Engineer: The target is an ESAT-6-like protein from Eubacteriales. Its sequence is MSFIQVTAAELRNRAEELKSLNNNFNSQTEALRNTEEALKSMWEGEANTAFHNAFTRDKGQMDSFKQAIDQYINALIIIAGKYEEAETRNLASAMTRSY

The starting minibinder is MGEELRREIKKIKELQDKNQELQDELYDILKDLLDFIGDHEDDDDELLEEQEELVKLVKKIKKEIKSFNKLENKLLEEQEEELERDEDE

In silico complex, binder last:
């Protein structure tokens, strides 16, 4: 296996790891939202209102974090593909030169 | 009612901890990958452009690592203390 093939495989493996963790993260932020909704129905007064407002801002930042991870994953897949394309060209060139 | 509220407060605190752990784990992997790609640097202009995009994303992600703010934690702790007093009484 060439150096380039090992590099692309590593990138793809890590992209899958990131996808799994980002899915877990998204599930956890949804569980947080559901739990906060339950608290809102049980907890009355200005303290609950303040908590809800602060939580809403934090949830927005968690959504932005998740989106940025998705963008990183997409960029990894592009890079892995470019390594694979370069390996294909190198193999084709080596075979042509040999003959 | 009081027991149900206490359970939800405990649950949200546990979910906050897990959320932070996942953010840290995700970030560590991004950093490791950026280092790995840098060690395998290529002079190809298209690969350099994509590597620069990863650097920008890592910086953005670092800024967006979330921890719950002081007010949220204070409010949860105060409500939890009220519930404990009610249980002791």

What is the site like?

Analyst: It is a long, mostly helical surface with many nonpolar side chains, and both binder helices lie along it. Every structure and effect on binding here is a computed prediction, with nothing measured.

Engineer: With the starting design as the reference, what about phenylalanine in place of Leu30 and asparagine in place of Asp32? In the first helix, Leu30 touches target Leu18, Ile69 and Tyr72, while Asp32 forms a salt bridge with target Arg14.

Analyst: That variant is a far poorer predicted binder. The pose shifts, Phe30 keeps only Tyr72, and Asn32 finds no steady partner. Crowding or the lost charge pair could be responsible.

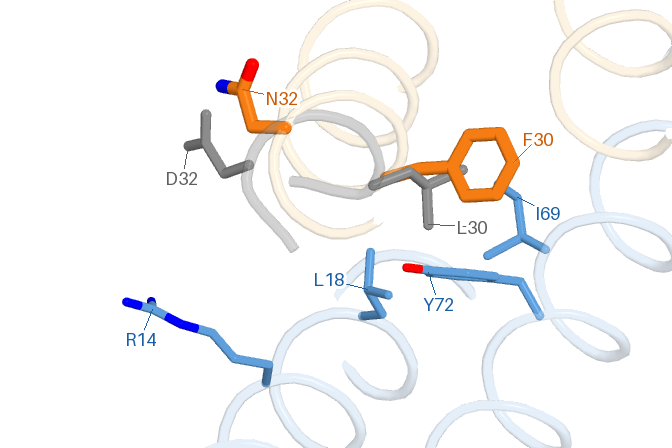
Phenylalanine in place of Leu30 and asparagine in place of Asp32 near target Arg14 and Tyr72, with old side chains gray, new ones orange and target residues blue. Each close-up shows one of several predicted models, with close polar atoms joined by dashes; only those that persist from model to model count as bonds in the text.

Engineer: Take valine in place of Ile9, which grazes target Leu39, and isoleucine in place of Leu15, which rests on target Ala31 and Leu32.

Analyst: The result is a poorer predicted binder. Val9 meets Leu39 and Ile15 adds Gln28, but binder Ile12 loses target Glu36 and Phe51. The new side-chain shapes may disturb neighboring packing.

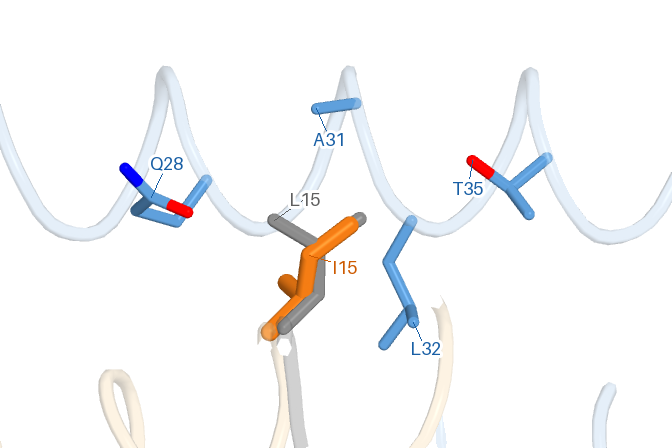
Isoleucine in place of Leu15, by target Gln28, Ala31 and Leu32.

Engineer: And phenylalanine in place of Leu33, which lies against target Arg14, Tyr72 and Leu76?

Analyst: This one is a much poorer predicted binder. The ring trades Tyr72 for Leu11, the pose moves, and binder Phe36 and Ile37 lose Leu11. The space probably cannot hold the extra bulk.

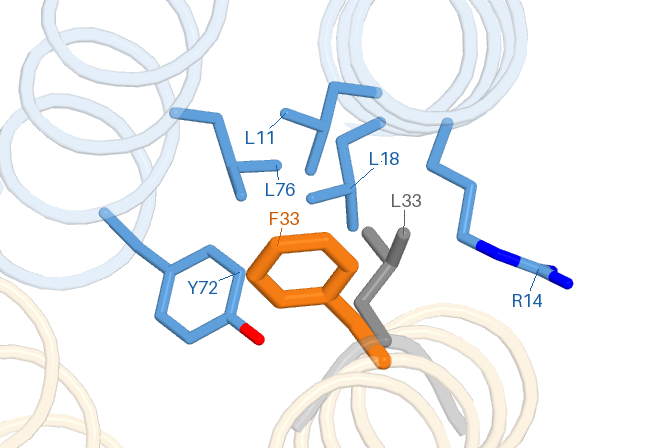
Phenylalanine in place of Leu33, among target Leu11, Arg14, Tyr72 and Leu76.

Engineer: In the second helix, Glu72 touches target Phe51, Ala54 and Phe55 and hydrogen-bonds to Phe55's backbone, close to the like charge of Asp58. What does asparagine in place of Glu72 do?

Analyst: It makes a poorer predicted binder. Asn72 only brushes Asp58, so glutamate's reach seems worth more than relief from repulsion.

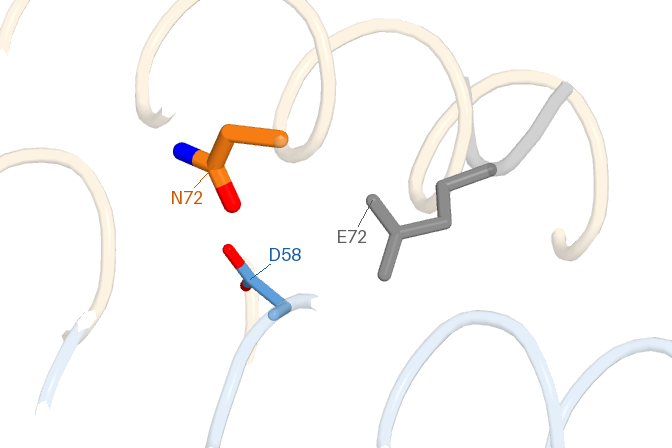
Asparagine in place of Glu72 near target Asp58, with the old binder overlaid on the new pose.

Engineer: How about phenylalanine in place of Leu22, a first-helix residue contacting target Asn24, Phe25 and Gln28?

Analyst: The variant is a poorer predicted binder. Phe22 swaps Gln28 for Leu21, and binder Asn19 loses target Leu32. The larger ring may unsettle the helix's fit.

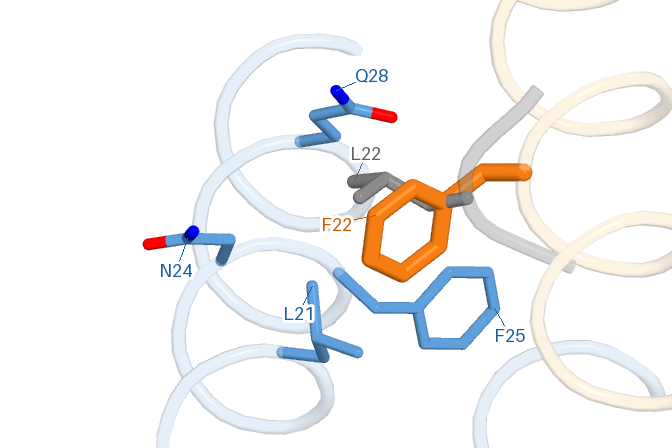
Phenylalanine in place of Leu22, beside target Leu21, Asn24, Phe25 and Gln28.

Engineer: Consider tyrosine in place of Phe68, in the second helix, which only skims target Asp58 and Met62.

Analyst: It is about as good a predicted binder as the reference, which stays. Tyr68 still skims Met62, and such loose contact presumably leaves room for a hydroxyl.

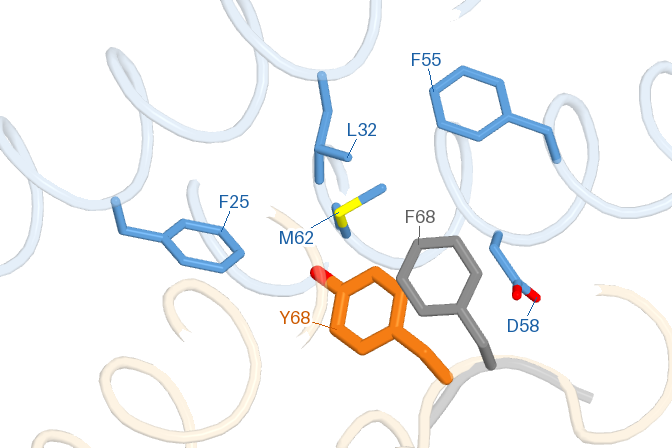
Tyrosine in place of Phe68, near target Asp58 and Met62.

Engineer: Nearby, Lys66 makes a salt bridge with target Asp58. What about histidine in place of Lys66?

Analyst: Predicted binding hardly changes. His66 loses the bridge and just grazes target Gln61, suggesting that this charge pair contributes little.

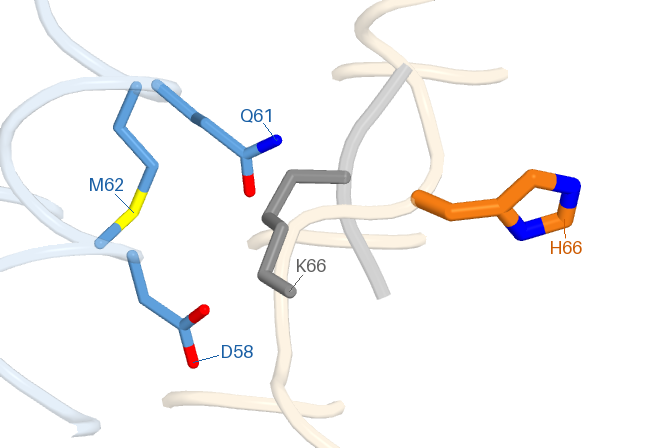
Histidine in place of Lys66, near target Asp58 and Gln61.

Engineer: Now take proline in place of Val58, which touches target Tyr72, and glutamate in place of Leu75, which contacts target Trp43, Ala47, Ala50 and Phe51.

Analyst: Together they give a poorer predicted binder. Pro58 keeps Tyr72, but Glu75 leaves the nonpolar patch and scarcely reaches Ala54. Proline strains helices and charge suits greasy surfaces badly, so either could be to blame.

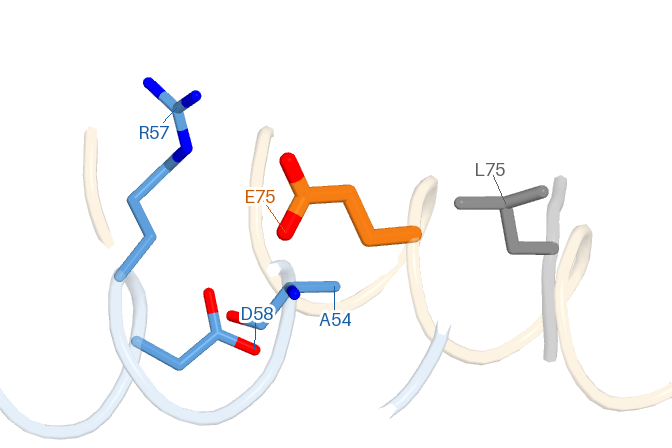
Glutamate in place of Leu75 near target Ala54, Arg57 and Asp58, with the old binder overlaid on the new pose.

Engineer: What of isoleucine in place of Lys60 and isoleucine in place of Leu76? The old residues touch target Ala68 and Phe51, respectively.

Analyst: That is a comparable predicted binder, so neither edit is kept. Ile60 has no steady contact, while Ile76 stays on Phe51, apparently doing leucine's job.

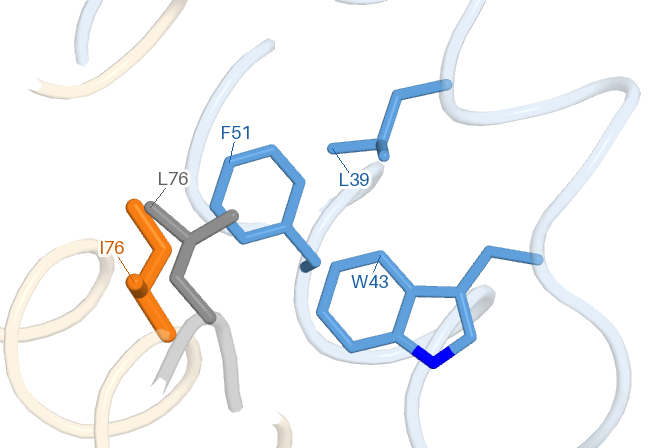
Isoleucine in place of Leu76, by target Leu39, Trp43 and Phe51.

Engineer: Back in the first helix, Asn19 sits among target Phe25, Leu32 and Met62. What happens with tyrosine in place of Asn19?

Analyst: The design becomes a far poorer predicted binder. Its placement is too uncertain to read contacts from, but tyrosine is plausibly too large for this enclosed spot.

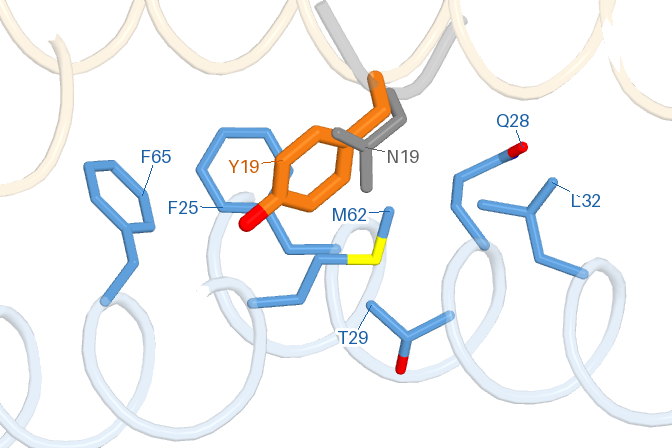
Tyrosine in place of Asn19, with target Phe25, Leu32 and Met62.

Engineer: Suppose we have valine in place of Leu15, on target Ala31 and Leu32, and glutamine in place of Asp32, the salt-bridge partner of target Arg14.

Analyst: A poorer predicted binder results. Val15 exchanges Ala31 for Gln28, and Gln32 holds Arg14 through a hydrogen bond. Branching near the backbone at 15 or lost charge at 32 may hurt, though neither is isolated.

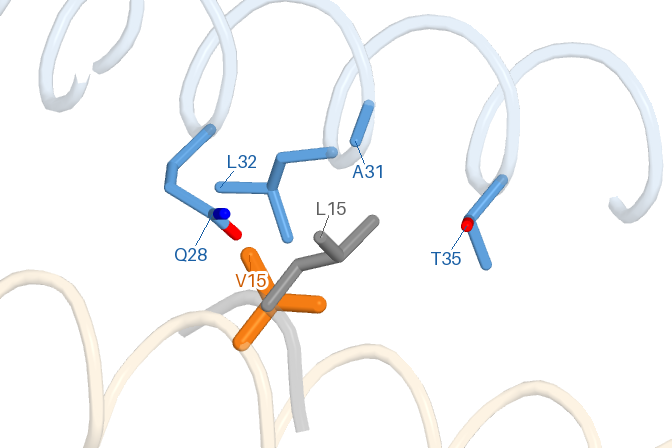
Valine in place of Leu15, by target Gln28, Ala31 and Leu32.

Engineer: And aspartate in place of Glu50 with methionine in place of Val58? In the second helix, Glu50 touches target Ile78 and Ile79, and Val58 touches target Tyr72.

Analyst: This pair yields a poorer predicted binder. Asp50 loses Ile78 but gains a salt bridge to target Lys82, and Met58 keeps Tyr72. Some distant first-helix contacts go, but the cause is unclear.

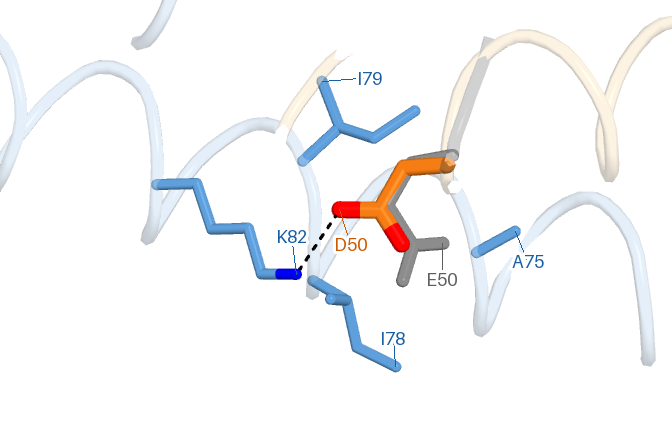
Aspartate in place of Glu50, near target Ile78, Ile79 and Lys82.

Engineer: What about phenylalanine in place of Leu22, together with valine in place of His40? Leu22 meets target Asn24, Phe25 and Gln28. His40, ending the first helix, touches target Phe3 and hydrogen-bonds through its backbone to Tyr83.

Analyst: The combination is a poorer predicted binder. Phe22 adds Leu21, while Val40 keeps Phe3 without the hydrogen bond. Phe22 is unfavorable alone, so valine's share is uncertain.

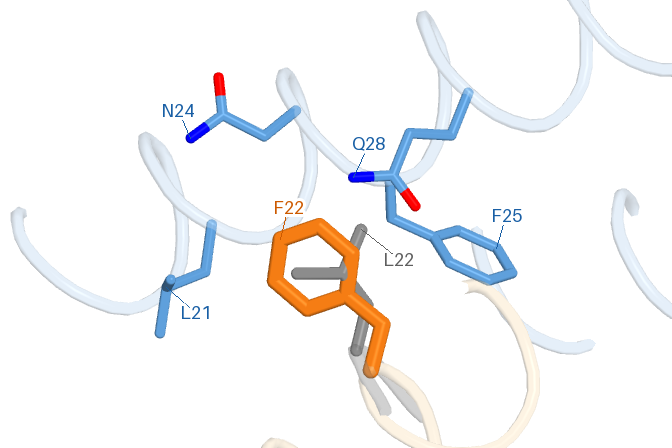
Phenylalanine in place of Leu22, against target Leu21, Asn24, Phe25 and Gln28.

Engineer: Take arginine in place of His40, with those same Phe3 and Tyr83 contacts, and glutamine in place of Glu82, which has no steady partner.

Analyst: This variant is a better predicted binder and becomes the reference, with both edits. Arg40 touches target Gln5 and Tyr83 and hydrogen-bonds to Val6's backbone, while Gln82 stays free. Arginine's reach may help, but so might the pair's shift toward positive charge.

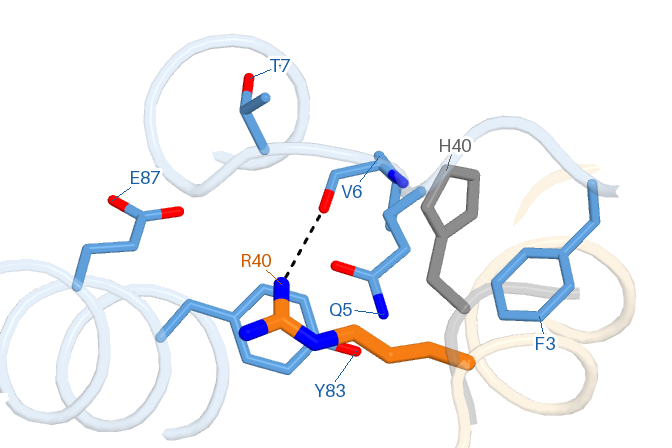
Arginine in place of His40, near target Phe3, Gln5, Val6 and Tyr83.

Engineer: On that reference, what does lysine in place of Glu50 do? The glutamate lies against target Ile78 and Ile79.

Analyst: It gives a better predicted binder, and the reference now carries all three edits. Lys50 merely brushes target Gln71 and Ala75, but binder Leu5, Asn19 and Leu26 gain target Leu39, Met62 and Phe25, respectively. The benefit is probably indirect, through a resettled interface.

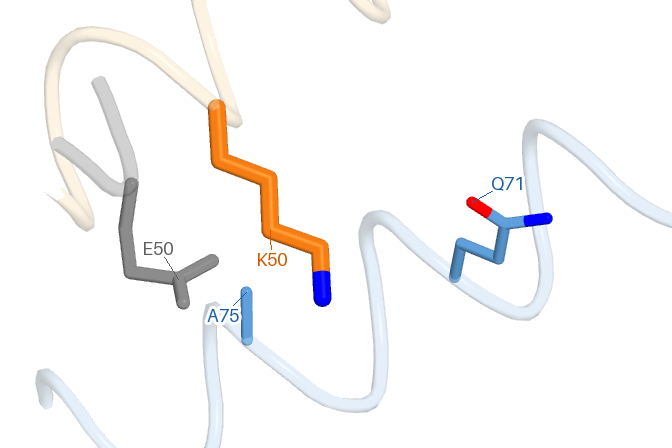
Lysine in place of Glu50 near target Gln71 and Ala75, with the old binder overlaid on the new pose.

Engineer: How about methionine in place of Gln23, which touches target Phe25 and Phe65, plus isoleucine in place of Glu78, which contacts nothing steadily?

Analyst: That is a far poorer predicted binder. Met23 keeps only Phe65, and Ile78 grazes target Ala47. Binder Asn19 loses target Leu32, Met62 and a hydrogen bond to Thr29, so either edit may disturb the central fit.

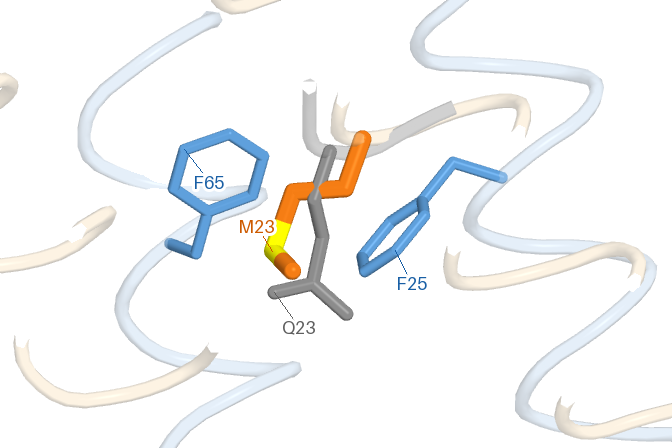
Methionine in place of Gln23, beside target Phe25 and Phe65.

Engineer: In the second helix, Ile61 now rests on target Gln61, Ser64 and Phe65. What about threonine in place of Ile61?

Analyst: The variant is an equally good predicted binder, or nearly so, and the reference stands. Thr61 retains Ser64 and Phe65, so a smaller branched residue seems sufficient.

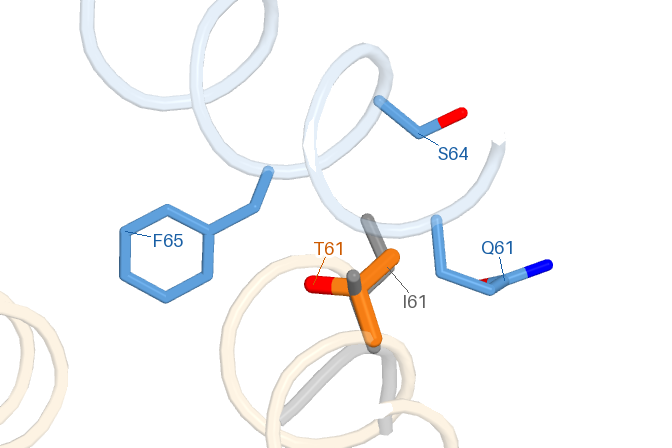
Threonine in place of Ile61, by target Gln61, Ser64 and Phe65.

Engineer: And methionine in place of Ile61, facing those same three residues?

Analyst: Here we get a poorer predicted binder. Met61 has the same partners as threonine, but binder Asn19 loses its hydrogen bond to target Thr29. A long, unbranched chain may fit less well.

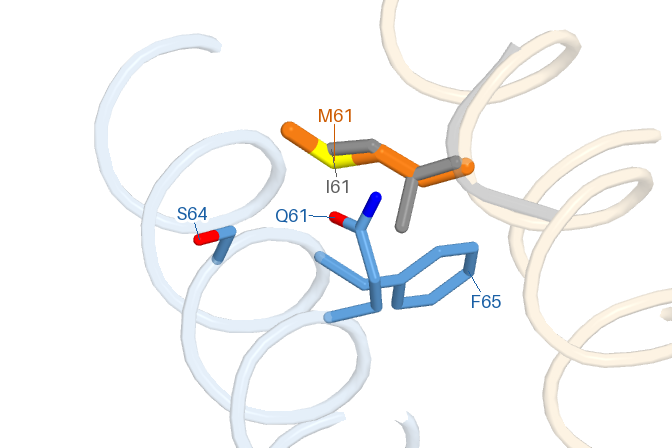
Methionine in place of Ile61, by target Gln61, Ser64 and Phe65.

Engineer: What about asparagine in place of Glu64, which touches and hydrogen-bonds to target Gln61?

Analyst: It is neither a better nor a poorer predicted binder. Asn64 keeps both interactions, so the charge appears dispensable.

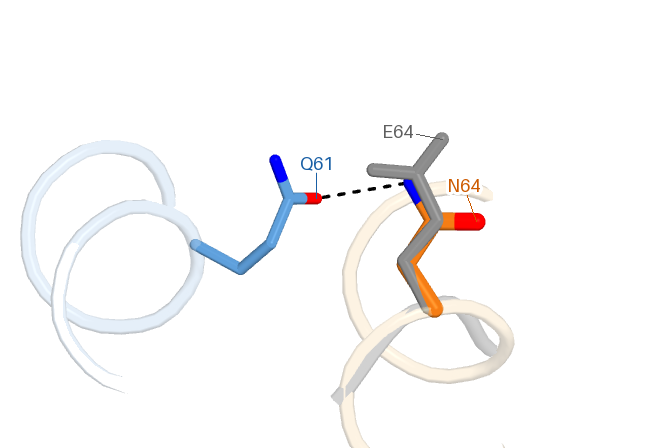
Asparagine in place of Glu64, next to target Gln61.

Engineer: Which design comes out best overall?

Analyst: The one with arginine in place of His40, lysine in place of Glu50 and glutamine in place of Glu82. It is a far better predicted binder than the start, with a confidently modelled interface, although none of these residues holds a steady target contact in it. Its sequence is MGEELRREIKKIKELQDKNQELQDELYDILKDLLDFIGDREDDDDELLEKQEELVKLVKKIKKEIKSFNKLENKLLEEQEEQLERDEDE

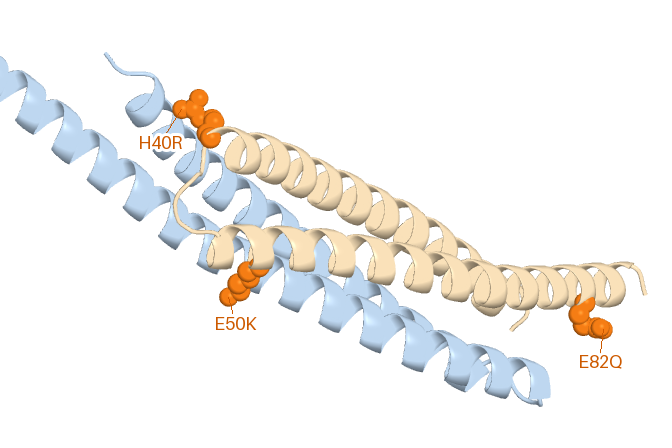
The final complex, with the target pale blue, the binder pale orange and side chains that differ from the start as orange spheres.

Engineer: So what does this target want from a binder?

Analyst: The predictions favor closely fitted aliphatic side chains along the first helix: binder Leu22 on target Phe25, Leu33 on Arg14 and Tyr72, and probably Leu15 on Leu32 and Leu30 on Leu18, Ile69 and Tyr72. Binder position 19 suits a small polar residue, probably with glutamine nearby at 23.

On the second helix, they favor a compact branched residue at 61, glutamate at 72 reaching target Phe55's backbone, and apparently nonpolar residues at 75 and 76 against target Phe51. Lysine is preferred at 50, as is Arg40 paired with Gln82, while 64, 66 and 68 tolerate the substitutions seen. The main things to avoid are aromatic rings at 19, 22, 33 and possibly 30, methionine at 61, and shortening Glu72 to asparagine.